User: The target is profilin from an entelegyne spider: MKWDEFARQLTDVASGSGRCVFAAIHSAEDGTCLGRYPKDGQQVKVNEIMHIKKAFRDPTILYSSGITLKDTRFTYVKVEKNVLLGRTTHLACLIMQTDKVYIICVYPGDELTKNVYYNCESVNERIRNSS
The starting design is a 77-residue minibinder: MFKYEDLSEEEKEELKKIEKEASPNGKRLIREYFSERKSLNELISSFDIKQSEWEAFLKDLQKFNIFLAKLKKRRAQ

A model of the two together, with the target as the first chain:
């Protein structure tokens, strides 16, 4: 199964709840993009992912830097276990760390974060079952 | 979590400046952080921040995050 399809699932959720405007899946090892949707436009950069990797070890680095995705800076909101949350005026982001990948979600600020989280968990389960 | 009474006089002055310049939601965040003993996420989740208020609030949150990061670094030494 192609990684782009997992990312697309997060942007085209059948229920209509928790739909992202952008999603990507990156290697936790080296930060390279495995898949994304939409496929046109800028990707999340490897150095942005590597900064996030450090932040999961020490979230206080995000207090001043924020979370940067495709050169857009999100204000750090919180980290809870394997999930980082950030916010701009109009958008929110959720980044889920797993054993092998980072699942990157960008969604409208008026969308419920818990709905996005449940969709990410569903995609994570599919990823685990595909290996 | 930090207690207000454990802040130095310099830290209290720094905080006072941040609070003075903050929007109403920013002021509320700072005051409730120290009075309620709740995490930033718990507090922010309980606020009903209107779309028009987010820009100002995020600037205040960024300043307060930086302030807390300084405190954490100092206390870890």
């Amino acid at each position: 199964m192609k990684w782009d399809e997992f990312a697309r699932q997060l942007t085209d959720v059948a229920s209509g709840s928790g739909r992202c405007v952008f999603a990507a899946i990156h290697s936790a090892e080296d930060g390279t993009c495995l898949g994304r949707y939409p496929k046109d436009g800028q990707q999340v950069k490897v150095n942005e992912i590597m900064h996030i990797k450090k932040a999961f070890r020490d979230p206080t680095i995000l207090y001043s830097s924020g979370i940067t995705l495709k050169d857009t800076r999100f204000t750090y909101v919180k980290v809870e276990k394997n999930v980082l949350l950030g916010r701009t005026t109009h958008l929110a982001c959720l980044i889920m760390q797993t054993d092998k990948v980072y699942i990157i979600c960008v969604y409208p600020g008026d969308e419920l974060t818990k709905n996005v989280y449940y969709n990410c968990e569903s995609v994570n389960e599919r990823i685990r079952n595909s290996s | 979590m930090f207690k207000y009474e454990d802040l130095s006089e310099e830290e209290k002055e720094e905080l006072k400046k941040i609070e003075k310049e903050a929007s109403p939601n920013g002021k509320r965040l700072i005051r409730e952080y120290f009075s309620e003993r709740k995490s930033l996420n718990e507090l922010i989740s309980s606020f009903d921040i209107k779309q028009s208020e987010w820009e100002a609030f995020l600037k205040d949150l960024q300043k307060f995050n930086i302030f807390l990061a300084k405190l954490k670094k100092r206390r870890a030494q």
Where do they meet?

Expert: The binder's helix 4 lies across the target's helical T60 and Y63, strand residues T75, Y76 and R87, and the T88 to H90 loop. From helix 3, binder N41 reaches target K78. None of these binders has been made or assayed, so all structures and outcomes are computed.

User: The first candidate combines N41V, Q62P and A69F. In helix 4, Q62 hydrogen-bonds to the backbone of target S64, and A69 rests on target Y63. What happens?

Expert: The combination is expected to reduce affinity, so the starting design stays. No reliable binding mode emerges. Proline may disrupt helix 4, though any of the changes could contribute.

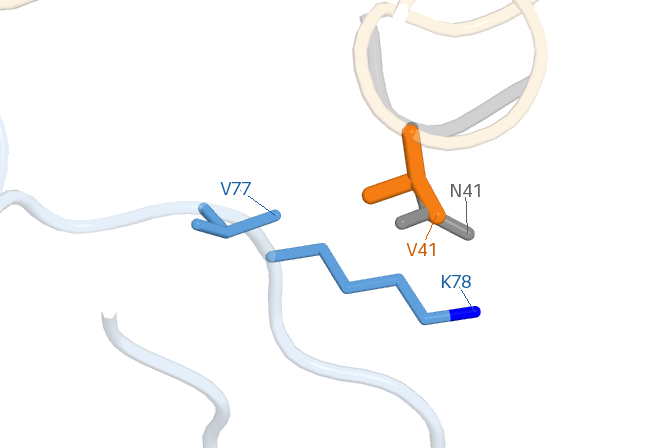
N41V near target V77 and K78, overlaid on the earlier pose, with the old side chain gray, the new one orange and target residues blue. Dashes in these pictures mark polar contacts in a single prediction; only those that persist from model to model count as bonds in the text.

User: What about L29Y, I44L and L58E? L29 in helix 2 and I44 in helix 3 lack steady contacts, while L58 in helix 4 touches target T75, R87 and T88.

Expert: This comes out far ahead in the prediction and becomes the best design so far. The binder shifts: Y29 hydrogen-bonds to the backbone of target V77, L44 meets target K114 and Y117, and E58 hydrogen-bonds to target T75 and T89. Binder L40 and L43 also join in, while N41, Q51 and Q62 lose contacts. The broader footprint probably helps, but no single change can take the credit.

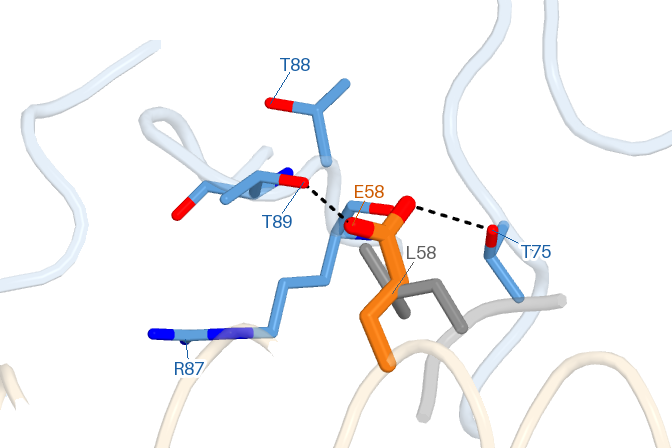
L58E beside target T75, R87, T88 and T89.

User: And Q51D? After that shift, Q51 in helix 4 has no steady partner.

Expert: It is predicted to be beneficial and is carried forward. D51 forms a salt bridge with target R87, and the backbone of binder I49 gains a hydrogen bond to the same arginine. Pairing opposite charges likely outweighs the contacts lost elsewhere.

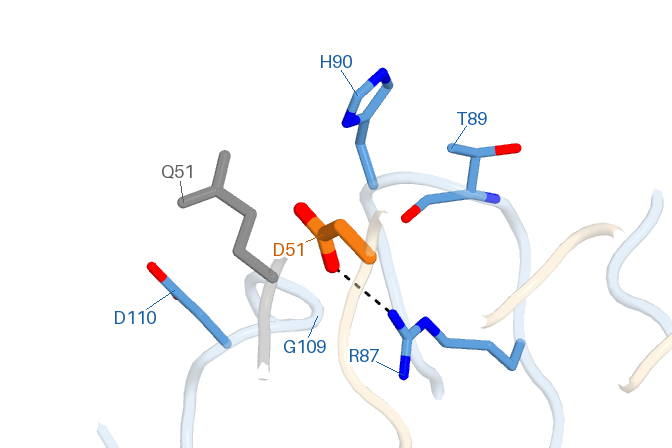
Q51D with target R87, H90 and D110.

User: W54, in helix 4, spreads over target T75, V77 and R87 to T89. How does W54D fare?

Expert: It underperforms in silico and is dropped. D54 finds no lasting contact, the binder moves, and I49 loses its bond to target R87. A small charged group presumably cannot replace the broad indole surface.

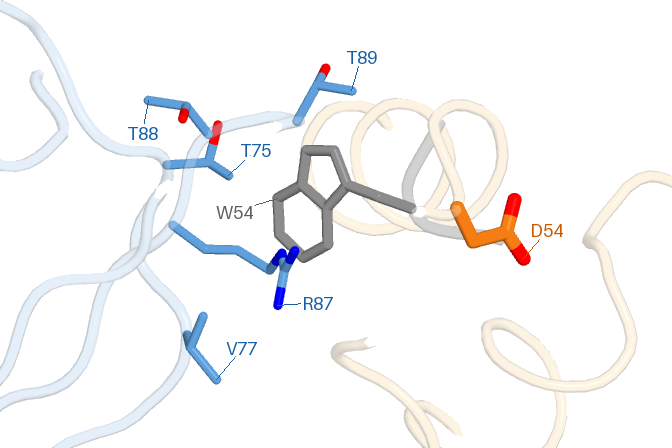
W54D among target T75, V77, R87 and T89.

User: What does L44G do, given that L44 leans on target Y117?

Expert: It is predicted to destabilize the complex, so leucine stays. G44 loses the contact, although binder L43 picks up Y117. Glycine offers nothing to bury and may also loosen helix 3.

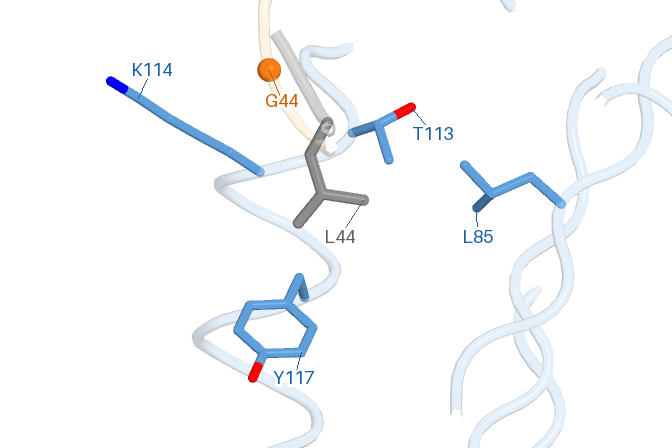
L44G facing target L85, T113, K114 and Y117.

User: Consider D51T, E58R and L61F, all in helix 4. D51 pairs with target R87, E58 hydrogen-bonds to target T75, and L61 touches target V77.

Expert: The set is predicted to be strongly deleterious and is discarded. T51 hydrogen-bonds to target R87 and D110, and F61 covers target T75 to V77, but R58 only grazes T75. The new contacts apparently cannot make up for removing both acids and adding positive charge near R87.

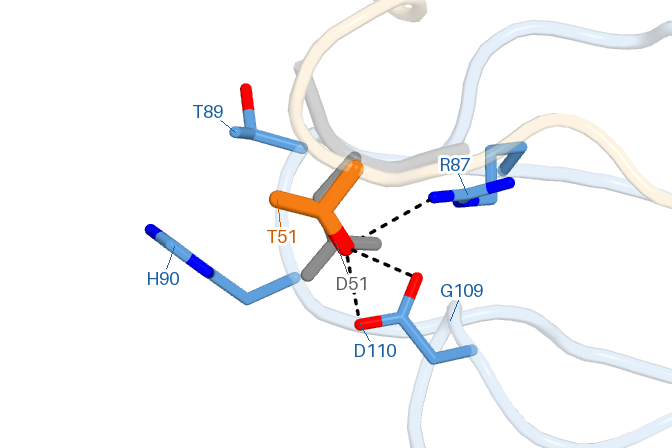
D51T near target R87, T89 and D110.

User: How about L40F, E58P and N65S? L40 in helix 3 contacts target E80 and Y117, E58 bonds to target T75, and N65 in helix 4 meets target Y63.

Expert: They come out far behind in the prediction and are not kept. The binder has no dependable placement. A mid-helix proline is a plausible cause, though it is not isolated here.

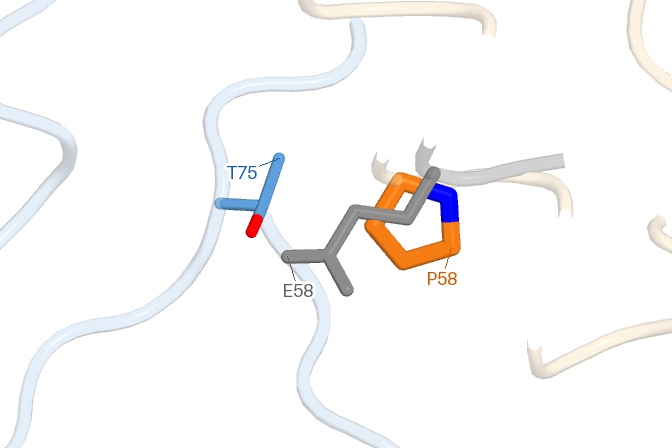
E58P by target T75, superimposed on the earlier pose.

User: Take I49V with F57W. Loop residue I49 binds target R87 through its backbone, and F57 in helix 4 has no steady contact.

Expert: The pair is expected to reduce affinity and is set aside. V49 keeps the backbone bond, and W57 reaches target V77 as binder L61 leaves it. That exchange does not clearly explain the decline.

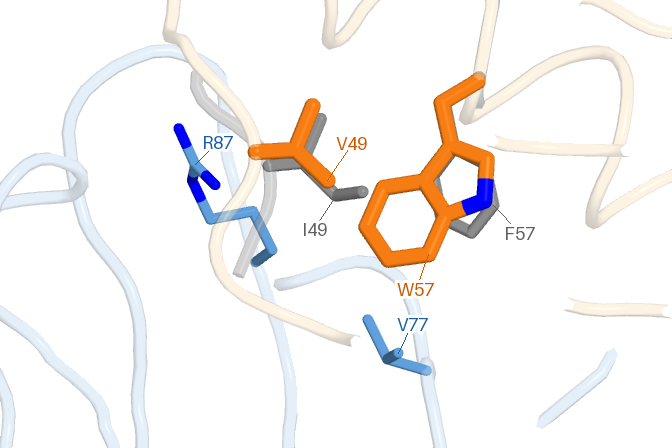
I49V and F57W with target V77 and R87.

User: What if E58S and L61N replace the residues touching target T75 and V77, respectively?

Expert: That underperforms in silico, leaving the best design so far unchanged. N61 hydrogen-bonds to the backbone of target Y76, but S58 loses contact. Serine may be too short to reach T75, and asparagine gives up nonpolar surface.

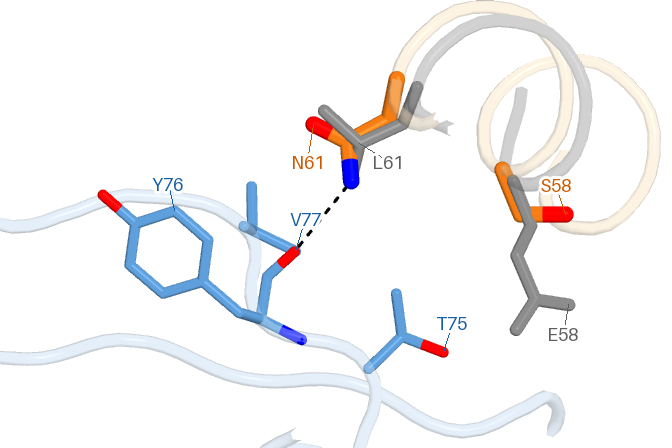
L61N and E58S along target T75, Y76 and V77.

User: And F47Y with N65Y? Loop residue F47 sits against target V77, L85 and T113, and N65 against target Y63.

Expert: Together they are predicted to stabilize the complex, and both are adopted. Y47 now lies on target V77 and K78. Y65 contacts target Y63 and Y76 and hydrogen-bonds to the backbone of Y76 and V77. Tyrosine plausibly suits this strand by combining ring packing with a polar tip, though the two changes cannot be separated.

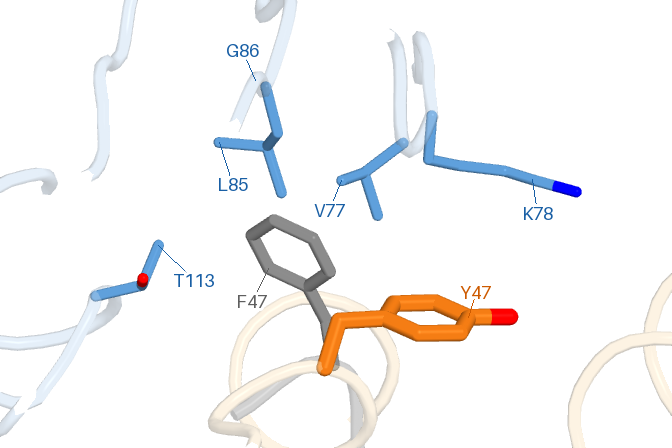
F47Y amid target V77, K78, L85 and T113.

User: D51Q and Y65N restore two starting residues. D51 currently engages target R87 and H90, and Y65 spans target Y63, Y76 and V77. What follows?

Expert: Affinity is expected to drop sharply, so neither is kept. Q51 bonds to the backbone of target T89 but forms no salt bridge. N65 keeps Y63 and the Y76 backbone bond but loses V77. Giving up both the charge and the ring is the likely cost.

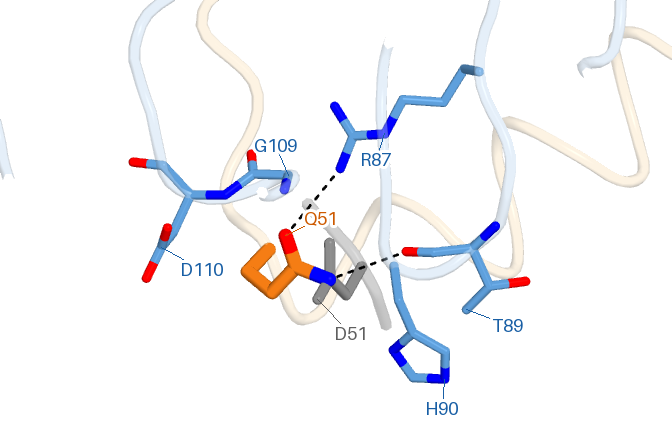
D51Q beside target R87, T89, H90 and G109.

User: What of L44I and K72M? L44 touches target L85, T113, K114 and Y117. K72, in helix 4, forms a salt bridge with target D58 and a hydrogen bond with target T60.

Expert: This candidate outperforms in silico and becomes the best design so far. I44, the original residue, trades L85 for target Y118 and makes a backbone-to-backbone hydrogen bond with K114. M72 simply rests on T60, and binder L43 gains target V83 and L85. A snugger helix 3 may outweigh the lost salt bridge.

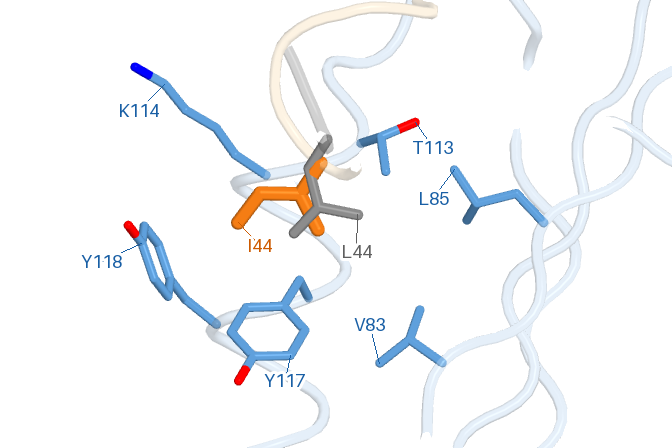
L44I with target T113, K114, Y117 and Y118.

User: How do E32R, K50E and L68F behave? E32 in helix 2 has no steady partner, loop residue K50 brushes target R87, and L68 in helix 4 contacts target Y63.

Expert: They are predicted to destabilize the complex severely and are rejected. The binder's position becomes uncertain, leaving no trustworthy contacts to explain why.

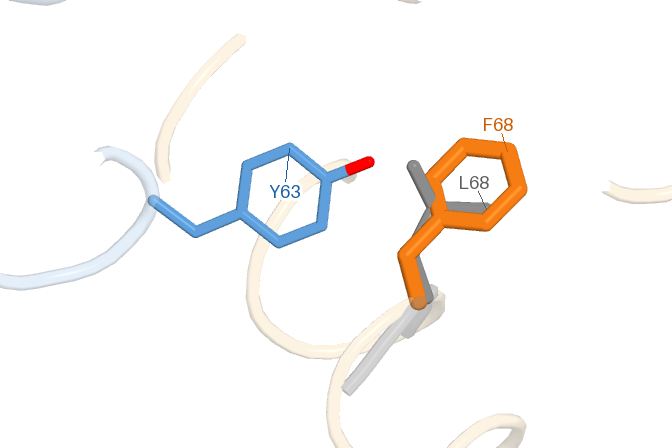
L68F next to target Y63, placed on the earlier pose.

User: Suppose the changes are L40F, Y65F and L68V. L40 touches target K81, V83 and Y117, Y65 bonds to the target's strand, and L68 meets target Y63.

Expert: The prediction puts this behind, so it is dropped. F40 adds target E80 and V68 retains Y63. F65 still packs but loses its backbone hydrogen bonds, while binder L43 and I44 lose contacts too. The missing hydroxyl, or crowding by F40, could be responsible.

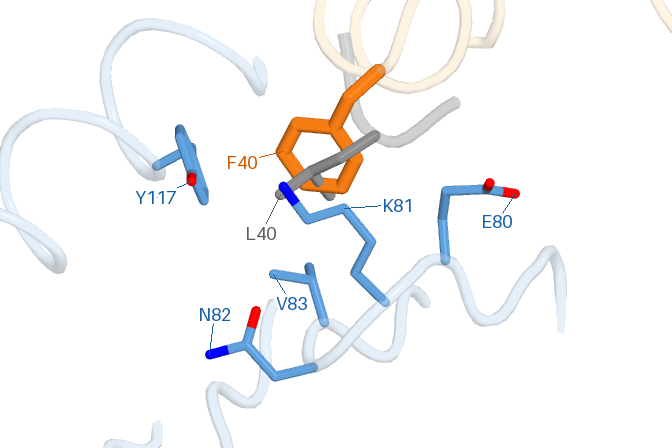
L40F near target E80, K81, V83 and Y117.

User: And E32R, Q62E and Y65H? Of these, only Y65 has steady contacts, with target Y63, Y76 and V77.

Expert: A large loss of affinity is expected, and none is retained. R32 and E62 remain unengaged, and H65 touches Y63 and Y76 without the backbone bonds. The binder shifts, taking L40 and L43 off target V83. Histidine may lack tyrosine's reach, though the altered charges could matter too.

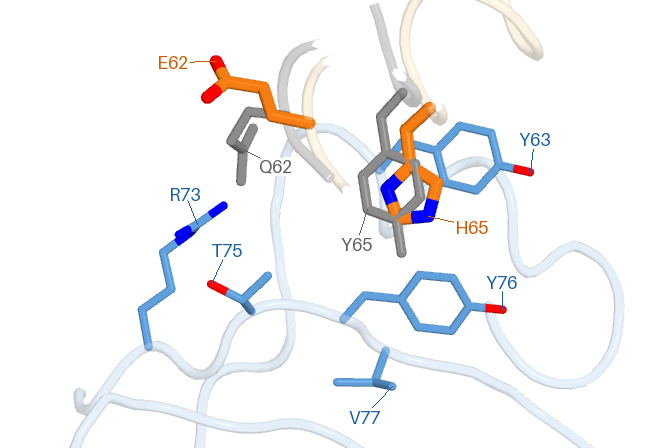
Y65H and Q62E near target Y63, T75, Y76 and V77.

User: What about K38L with Q62H? Loop residue K38 only skims target E80, and Q62 has no regular partner.

Expert: The pair is predicted to be deleterious and goes no further. L38 makes no stable contact, and H62 just brushes target T75. Binder L40 and L43 slip off target V83, which may be the cost, though the link to these changes is unclear.

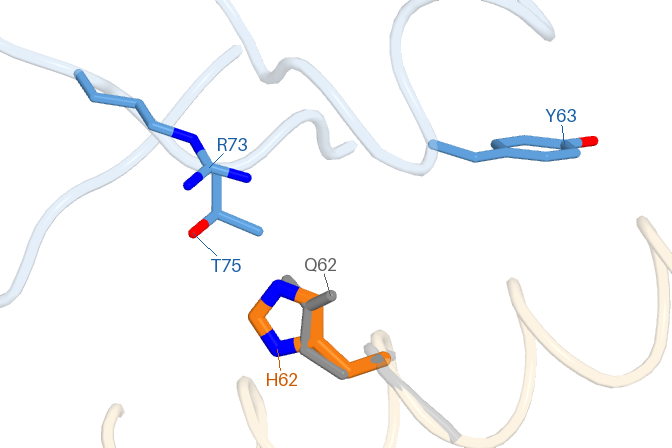
Q62H with target Y63, R73 and T75.

User: How do I49E and K50V do? I49 holds target R87 by its backbone, and K50 lightly touches it.

Expert: They underperform badly in silico and are discarded. Neither new residue keeps contact, and binder I44 loses its bond to target K114. The original side chains may shape the loop so that its backbone faces R87.

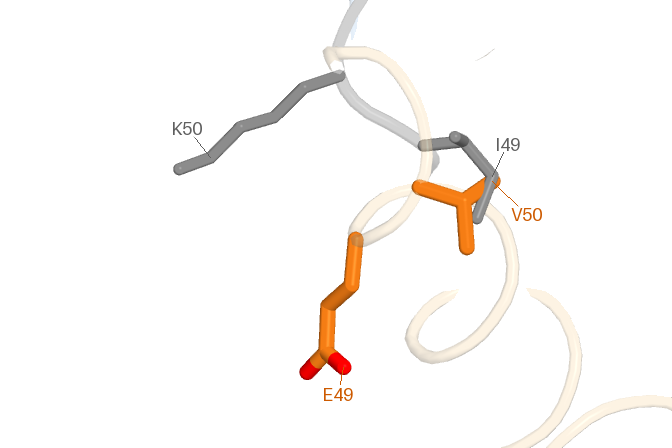
I49E and K50V, with the old binder overlaid on the new pose and no target residue close enough to draw.

User: Consider Y29F and L43Y. Y29 hydrogen-bonds to the backbone of target V77, and L43 in helix 3 nestles among target K78, E80, V83 and L85.

Expert: This is predicted to be highly deleterious, so both originals stay. F29 touches K78 but loses the V77 bond. Y43 hydrogen-bonds to K78 yet leaves V83 and L85. The lost hydroxyl at 29 and a poor fit for a ring at 43 may both contribute.

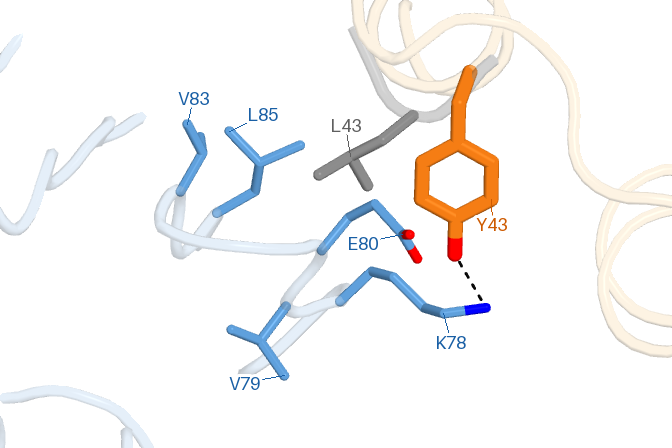
L43Y among target K78, E80, V83 and L85.

User: And L43F with D51S, where L43 occupies that same patch and D51 binds target R87 and H90?

Expert: The candidate falls far behind in the prediction and is not adopted. No convincing pose is found. Extra bulk at 43 and lost charge at 51 are both plausible reasons.

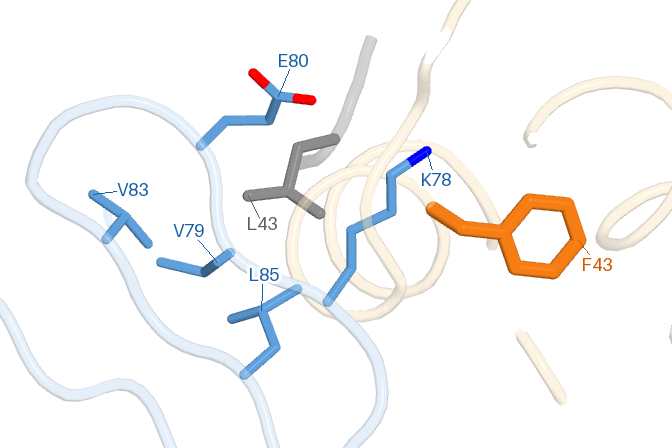
L43F by target K78, E80, V83 and L85, mapped onto the earlier pose.

User: Which design is best overall?

Expert: The one obtained with L44I and K72M: MFKYEDLSEEEKEELKKIEKEASPNGKRYIREYFSERKSLNELISSYDIKDSEWEAFEKDLQKFYIFLAKLMKRRAQ
It differs from the start by L29Y, F47Y, Q51D, L58E, N65Y and K72M. It comes out far ahead of the start in the prediction, with a confidently modelled interface.

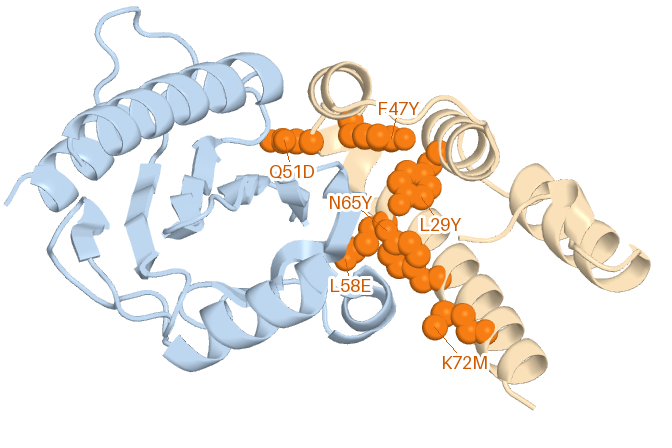
The final complex, with the target pale blue, the binder pale orange and side chains that differ from the start as orange spheres.

User: So what does this target want from a binder?

Expert: The predictions favor aspartate at binder position 51 to pair with target R87, with the I49 loop offering its backbone to the same arginine. They favor tryptophan at 54 across target T75, V77 and R87 to T89, and glutamate at 58 to bond with T75. Tyrosines at 29 and 65 hydrogen-bond to the backbone of the target's Y76 and V77 strand, and another at 47 lies against it.

On helix 3, aliphatic residues are preferred: L40, L43 and I44 cover target V83, L85 and the helix bearing Y117. L68 and M72 add nonpolar contact at target Y63 and T60.

The predictions disfavor aspartate at 54 and glycine at 44. Prolines in helix 4, rings at 40 or 43, removal of the acids at 51 and 58, and loss of tyrosine at 29 or 65 also look best avoided, though that evidence comes from combined changes and is less certain.